# Design review: a nanobody against a YlxR family protein

Target, a YlxR family protein from Bacillota: MRPKHVPVRTCIGCQMRRPKREMIRIVRTPKGEVMVDPTGKRSGRGTYICPVLECLETAFKKNRLGGALDCSIGEEDMKRLRTELEERIHELTIKGPTGGRG

Starting nanobody (VHH): QVQLQESGGGLVQAGGSLRLSCAASEHLKGIEALGWFRQAPGKEREFVAAIFWTTSGTYYADSVKGRFTISRDNAKRTQYLQMSSLKPEDTAVYYCAAVRIRVTRPGIERTFYWGQGTQVTVSS

Structure prediction before any mutation:
């Protein structure tokens, strides 16, 4: 069995598996803070969503973010996270992901 | 096909205001966001502002944040860009844009649709 070097993750919105570089990571840091992780490099428990509004809405409507990060997320943090995720989704929608050059 | 028509451009003094409008055709199936880009002479087209169709969420380039406001009329398939505190550096052709997203198993497909552009000129 040869390893594949394309890490894939499951979107908590649509439940499809995709390369993690195509998705947005949300992380629960060791200090317990929940935040959007644009670089994918933050330490902590992570989860992923596709950069489309439908997946964001599904994840929030079904309260999947807290379950995926194994924590309760307060109302203020949910509002902040929704805003940050919408901004990231918009950025990726309008400008597109930066193409890999190599 | 999505067709976009801009209006509202013109000449204005620095510090002034203009309101741009963009009417979309009745065919909006699959559109995720509407927005504005601009292109100054000799420069690449750059992002200005966008509004998500379903949530009305808004997003702005840093260079216009706090001065420009994007909005839309849900009933009329029209988006607006209110531009205030205009600077000579805002001089450009402004393009209305629409973005279609389709999520498929192989990937996420993005298609951009553009209006024909409207000139905004900000004099010193």
């Amino acid at each position: 069995m040869r390893p594949k070097h394309v890490p894939v993750r499951t979107c908590i919105g649509c439940q499809m598996r995709r390369p993690k570089r195509e998705m947005i990571r949300i992380v629960r840091t060791p200090k317990g803070e929940v935040m959007v992780d644009p670089t994918g490099k933050r330490s902590g428990r992570g989860t992923y969503i596709c950069p489309v509004l439908e997946c964001l809405e599904t994840a929030f409507k079904k309260n999947r973010l807290g379950g995926a990060l194994d924590c309760s997320i307060g109302e203020e943090d949910m509002k902040r996270l929704r805003t940050e995720l919408e901004e990231r989704i918009h950025e990726l929608t309008i400008k597109g992901p930066t193409g890999g050059r190599g | 096909q999505v067709q976009l028509q801009e209006s509202g451009g013109g000449l204005v003094q620095a510090g002034g205001s203009l309101r741009l409008s963009c009417a979309a055709s009745e065919h909006l199936k699959g559109i995720e966001a509407l927005g504005w880009f601009r292109q100054a002479p000799g420069k690449e087209r750059e992002f200005v502002a966008a509004i998500f169709w379903t949530t009305s969420g808004t997003y702005y380039a840093d260079s216009v944040k706090g001065r420009f406001t994007i909005s839309r009329d849900n009933a009329k398939r029209t988006q607006y860009l209110q531009m205030s505190s205009l600077k000579p550096e805002d001089t450009a052709v402004y393009y209305c844009a629409a973005v279609r997203i389709r999520v498929t198993r192989p990937g996420i497909e993005r298609t951009f649709y553009w209006g024909q552009g409207t000139q905004v000129t900000v004099s010193s």

The site spans the target's strand residues Met16 and Arg18, the Cys50–Val52 loop, the adjoining helical Leu53, and a helical stretch from Glu87 to Ile94. The nanobody's CDR3 reaches the strand, the loop and target Thr93, CDR1 meets Leu53, and CDR2 lies against both Leu53 and the helical stretch. Numbering is sequential along each chain, not by an antibody scheme.

Nothing here has been made or assayed, so all structures and binding outcomes are computed. Each candidate carries replacements in the nanobody and is compared with the parent, the best design up to that point.

## The Val52 patch and the His90 helix

For p.Thr55Val/p.Val103Arg, the model expects binding to hold. In CDR3, Arg103 keeps the valine's contact with target Val52, reaches target Cys55 and forms a salt bridge with target Glu54. In CDR2, Val55 loses the threonine's steady contact with target Leu53. Gain and loss may cancel, and the starting design remains the parent.

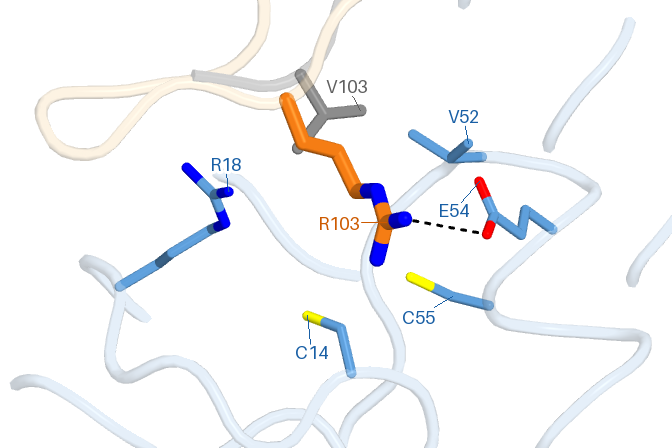
The p.Val103Arg replacement near target Val52, Glu54 and Cys55, with the old side chain gray, the new one orange and target residues blue. The close-ups each come from a single predicted structure, whose polar contacts are dashed; the discussion ignores those that don't recur across predictions.

The p.Ala33Glu/p.Phe112Ser variant is predicted to gain a great deal of affinity. Ala33 in CDR1 has no steady contact, whereas the longer Glu33 lies against target His90 and Ile94, hydrogen bonding to the histidine and the Ile94 backbone. Position 112 in CDR3 stays peripheral, grazing target Thr98 instead of Thr93. Target Ile94 also trades the binder's Phe47 and Ala50 for Val99. The glutamate's hydrogen bonds are the likeliest explanation, though neither replacement is seen alone. This candidate becomes the parent.

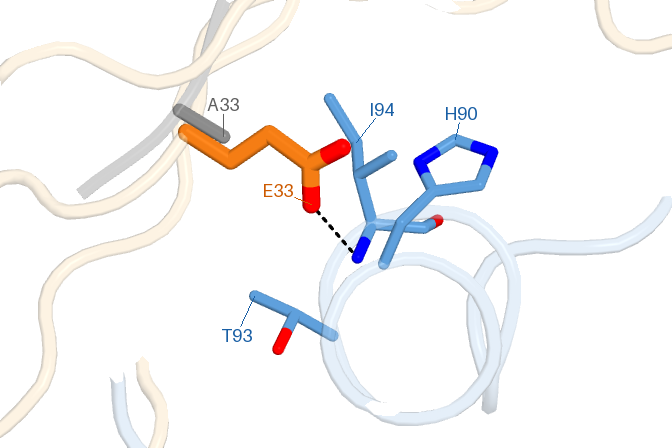
The p.Ala33Glu replacement with target His90, Thr93 and Ile94.

Following p.Thr54Tyr/p.Ser112Asp, the modelled complex is less stable. Thr54 in CDR2 and Ser112 only brush target Leu53 and Thr98 respectively, and neither successor makes a steady contact. The binder's Arg110 also moves its hydrogen bond from the backbone of target Pro51 to that of Thr93, suggesting a disturbed CDR3. The parent stays.

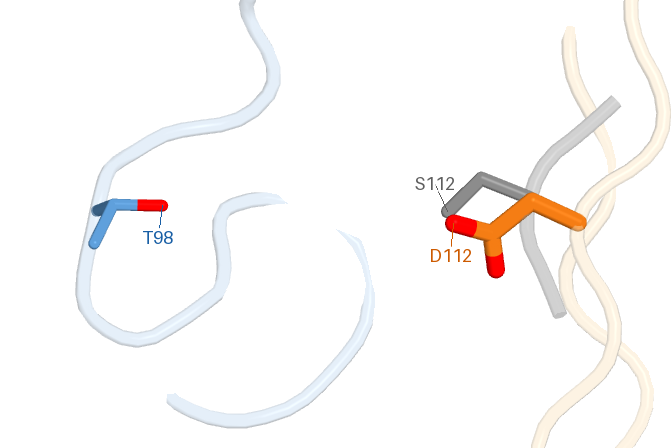
The p.Ser112Asp replacement beside target Thr98.

## Ile94 and the CDR3 contacts

Relative to the parent, p.Leu34Tyr/p.Thr104Asp makes the predicted interaction neither stronger nor weaker. Tyr34 in CDR1 skims target Ile94 as the leucine does. Asp104 in CDR3 loses the threonine's backbone hydrogen bond to target Arg18, with no salt bridge in exchange, and the binder's Ile108 slips off target Val52. These contacts appear dispensable here, but the pair is not kept.

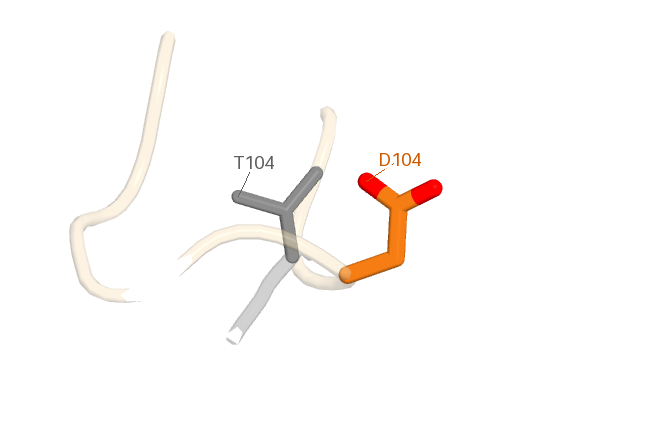
The p.Thr104Asp replacement, with no target residue near enough to draw.

For the p.Leu34Trp/p.Ile101Val variant, the computed strength of binding persists. Even tryptophan at position 34 only grazes target Ile94. The shorter Val101 in CDR3 still rests on target Val52, and the binder's Val103 picks up target Cys14. Hydrophobic contact is largely conserved, which fits the result, and the parent is retained.

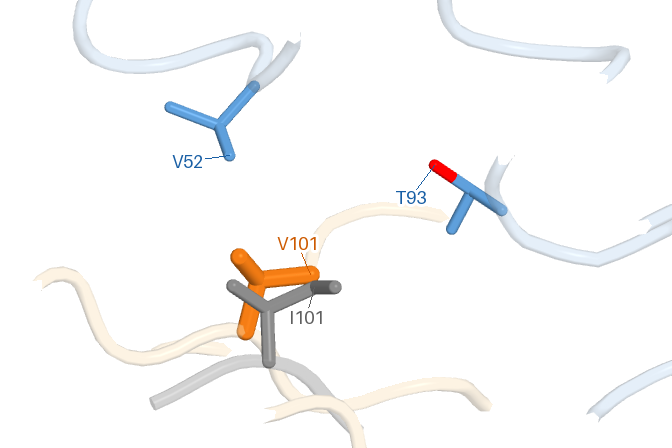
The p.Ile101Val replacement with target Val52 and Thr93.

Following p.Gly35Tyr/p.Arg110Ala, the complex shows severely impaired binding in the prediction, and the model cannot place the nanobody reliably. In the parent, Gly35 lies at the margin of target Ile94, while Arg110 hydrogen bonds to the target's Pro51 backbone. A tyrosine ring may not fit the glycine's space, and alanine has no side-chain donor. Either could be responsible, and both are dropped.

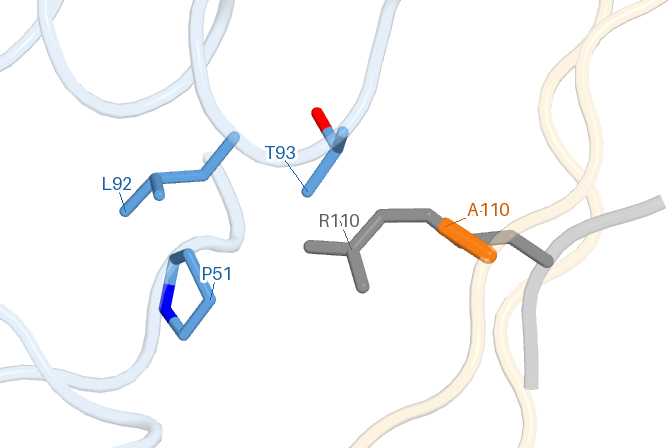
The p.Arg110Ala replacement with target Pro51, Leu92 and Thr93.

## Leu53 and the rim

For p.Thr54Ile/p.Thr55Ser, the model expects binding to fall sharply. Locally the exchange looks productive: Ile54 turns a glancing contact into packing against target Leu53 and Glu57, and Ser55 leaves Leu53 to hydrogen bond with target Glu86. Elsewhere, however, Glu33 loses its bond to the target's Ile94 backbone, Val99 leaves Ile94, and Phe47 shifts from target Lys95 to Ile94. New CDR2 contacts seem to come at the expense of the grip on the helix, and the parent stands.

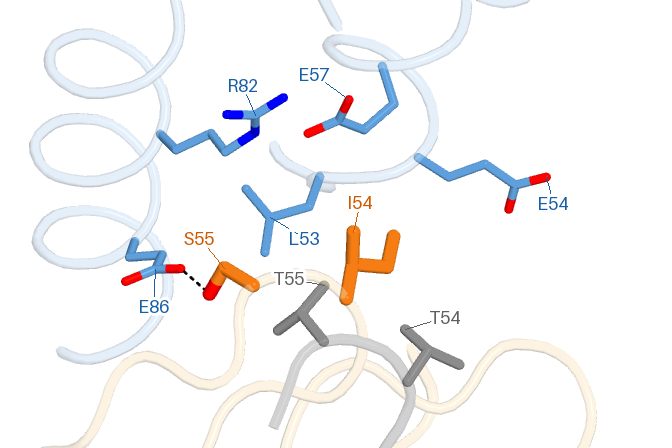
The p.Thr54Ile/p.Thr55Ser replacements with target Leu53, Glu57 and Glu86.

The p.Thr55Val/p.Thr104Ser variant is expected to gain affinity. Val55 rests on target Leu53 like the threonine, with a methyl in place of the hydroxyl, and Ser104 preserves the backbone hydrogen bond to target Arg18. A nonpolar group plausibly suits the leucine, but the contacts are unchanged and do not explain the gain. Val55 also brings no net benefit in its earlier pairing with Arg103, so context may matter. Both replacements enter the new parent.

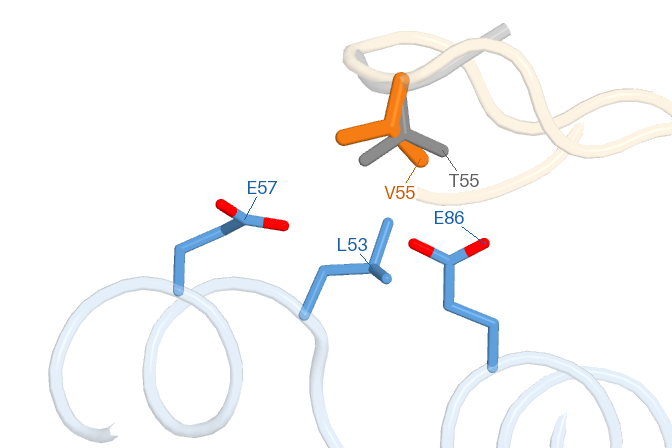
The p.Thr55Val replacement with target Leu53, Glu57 and Glu86.

Following p.Leu28Ile/p.Arg100Ser, the modelled complex is equally stable. Neither position, in CDR1 and CDR3 respectively, holds a steady target contact before or after, which probably explains why even removing a charge has no clear effect. The parent is unchanged.

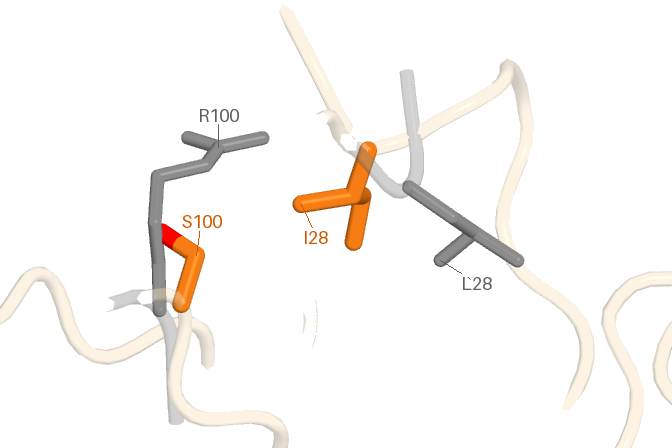
The p.Leu28Ile/p.Arg100Ser replacements, with no target residue in drawing range.

## The Glu86–Ile94 face and the Cys50–Val52 loop

Relative to the parent, p.Phe52Pro/p.Tyr59Arg makes the predicted interaction far weaker, with no dependable binding geometry. In the parent's CDR2, Phe52 spans target Leu53, Glu86, Ile89 and His90. Tyr59 lies on target Glu87 and His90 and hydrogen bonds to the Glu86 backbone. The candidate removes both aromatic rings from this surface, and proline may also distort the loop. It is set aside.

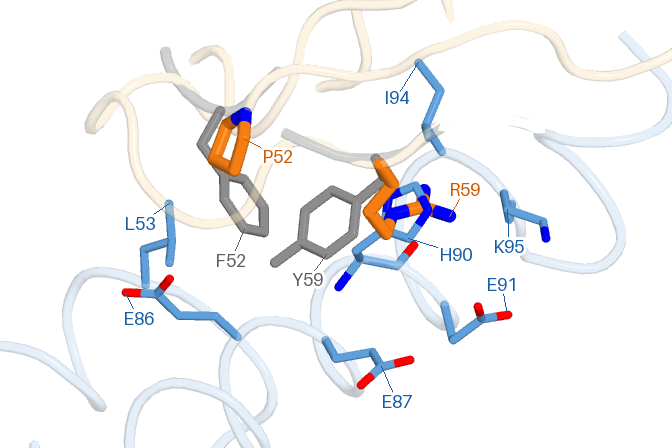
The p.Phe52Pro/p.Tyr59Arg variant laid onto the parent's pose, with target Leu53, Glu86, Glu87 and His90.

For the p.Val103Leu/p.Arg105Ser variant, predicted binding strength stays about level. Leu103 takes over the valine's contact with target Val52, though Ile108 loses its own. Arg105 in CDR3 only brushes target Arg18, and Ser105 is similarly loose along Met16 to Arg18. This edge seems permissive, and the parent stays.

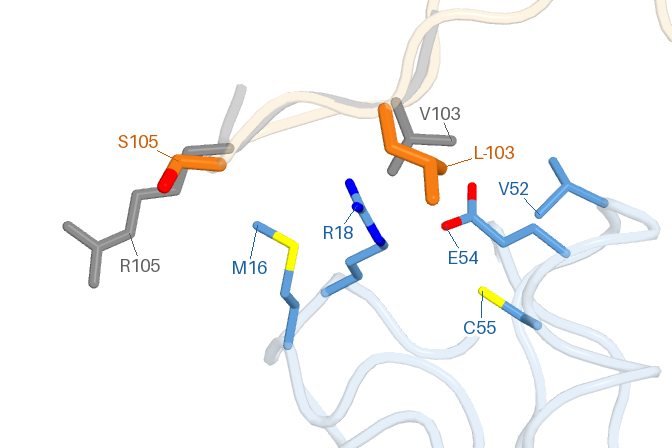
The p.Val103Leu/p.Arg105Ser replacements with target Met16, Arg18 and Val52.

Following p.Leu34Ile/p.Tyr59Asp, the complex shows greatly impaired binding in the model, and its geometry is uncertain. Leu34 is marginal to target Ile94 and has tolerated aromatic replacements, although a β-branched residue could behave differently. Asp59 is the stronger suspect, since it removes the ring from target His90 and brings negative charge toward target Glu86 and Glu87. Neither is kept.

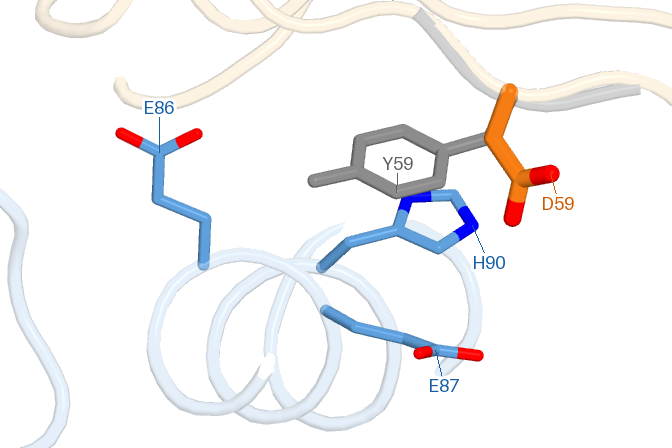
The p.Tyr59Asp replacement laid onto the parent's pose, with target Glu86, Glu87 and His90.

For p.Thr54Trp/p.Tyr59Arg, the model expects binding to drop steeply and finds no convincing placement. Arginine might seem to complement the target's glutamates, but it evidently does not rescue this candidate, even with Phe52 intact. Tryptophan also adds bulk where Thr54 just reaches target Leu53, so the cause remains ambiguous. The parent is retained.

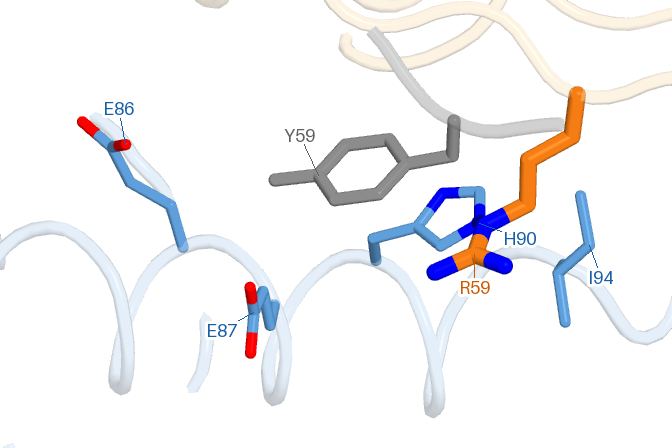
The p.Tyr59Arg replacement with target Glu86, Glu87, His90 and Ile94.

The p.Leu34Pro/p.Ile108Met variant is predicted to lose much of its affinity, with no trustworthy pose. The parent's Ile108 nestles among target Arg18, Cys50, Pro51 and Val52, where flexible methionine may fit less well. Leu34 has little contact with the target, but proline removes a backbone donor and may disrupt the nanobody's own fold. The pair is discarded.

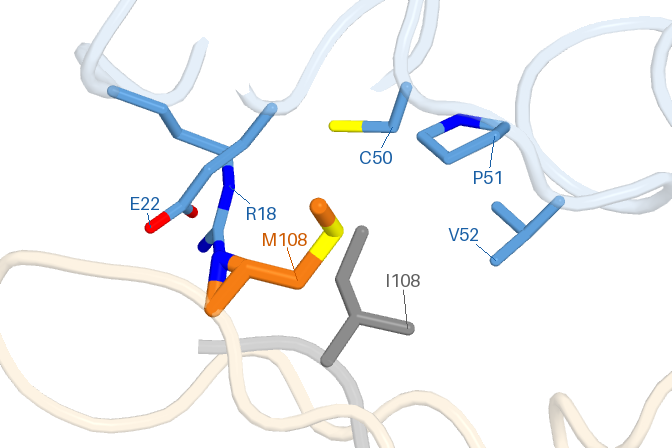
The p.Ile108Met replacement with target Arg18, Cys50, Pro51 and Val52.

Following p.Tyr59Lys/p.Arg105Leu, the computed complex is much less stable and has no well-defined arrangement. Arg105 is only lightly against target Arg18, and serine is tolerated in its place. Suspicion therefore falls again on the loss of Tyr59, whose flat ring against target His90 a lysine cannot reproduce. The parent stands.

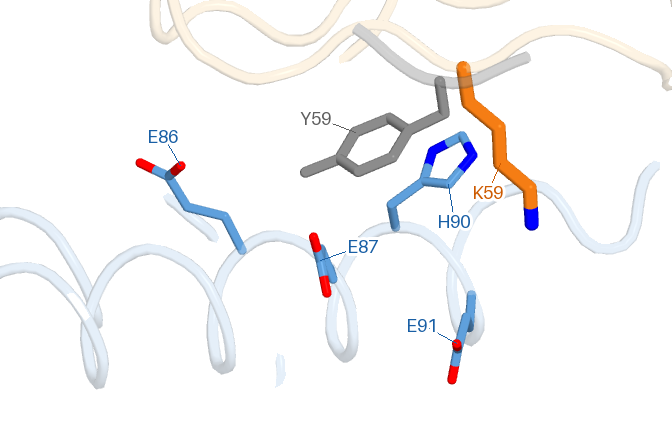
The p.Tyr59Lys replacement with target Glu86, Glu87, His90 and Glu91.

Relative to the parent, p.Glu33Thr/p.Val99Gln makes the expected interaction much weaker, leaving the pose unresolved. Threonine is probably too short for Glu33's hydrogen bonds to target His90 and the Ile94 backbone. Glutamine puts a polar group where Val99 in CDR3 packs against target Thr93 and Ile94. Both affect the same part of the helix, and neither is carried forward.

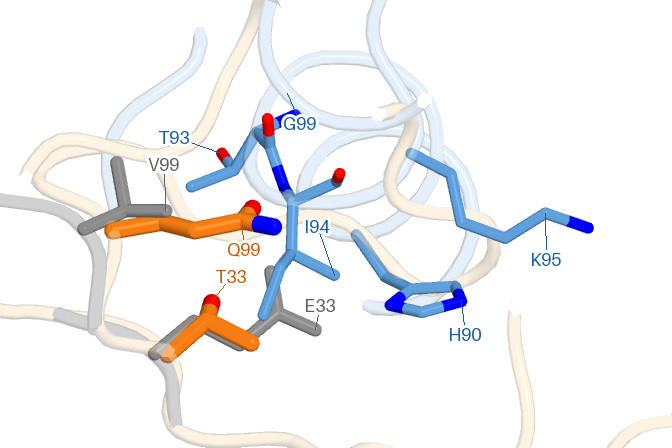
The p.Glu33Thr/p.Val99Gln variant laid onto the parent's pose, with target His90, Thr93 and Ile94.

## The whole interface

The best design carries p.Ala33Glu/p.Thr55Val/p.Thr104Ser/p.Phe112Ser. It has a confidently modelled interface and is predicted to bind far better than the start.

Final sequence: QVQLQESGGGLVQAGGSLRLSCAASEHLKGIEELGWFRQAPGKEREFVAAIFWTVSGTYYADSVKGRFTISRDNAKRTQYLQMSSLKPEDTAVYYCAAVRIRVSRPGIERTSYWGQGTQVTVSS

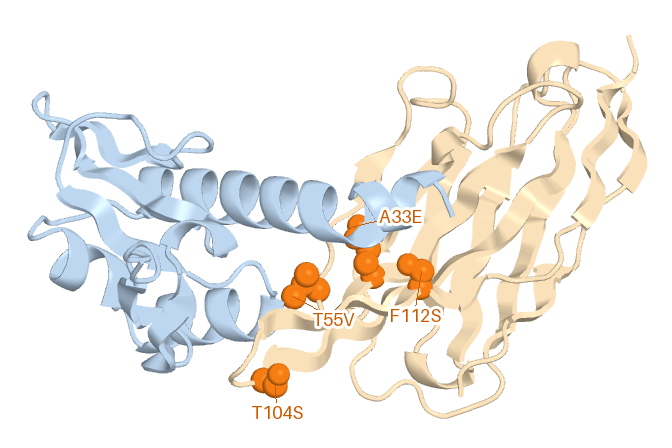
The final complex, with the target pale blue, the nanobody pale orange and side chains that differ from the start as orange spheres.

The predictions favor a binder built around target His90 and Ile94, with glutamate at binder position 33 for hydrogen bonding, aromatic rings at 52 and 59, and a small hydrophobe at 99. Framework Phe37 and Phe47 complete that face. At target Leu53 and the preceding loop, they favor valine at 55 (paired with Ser104), aliphatic residues at 101 and 108, and Arg110 bonding to the target's Pro51 and Leu92 backbone. Binder positions 28, 100 and 103 to 105 appear more forgiving.

Because replacements come in pairs, the cautions are inferences. The predictions argue against a charged residue of either sign at 59, larger side chains at 35 or 54, proline at 34 or 52, and new rim contacts that cost the binder its hold on target Ile94.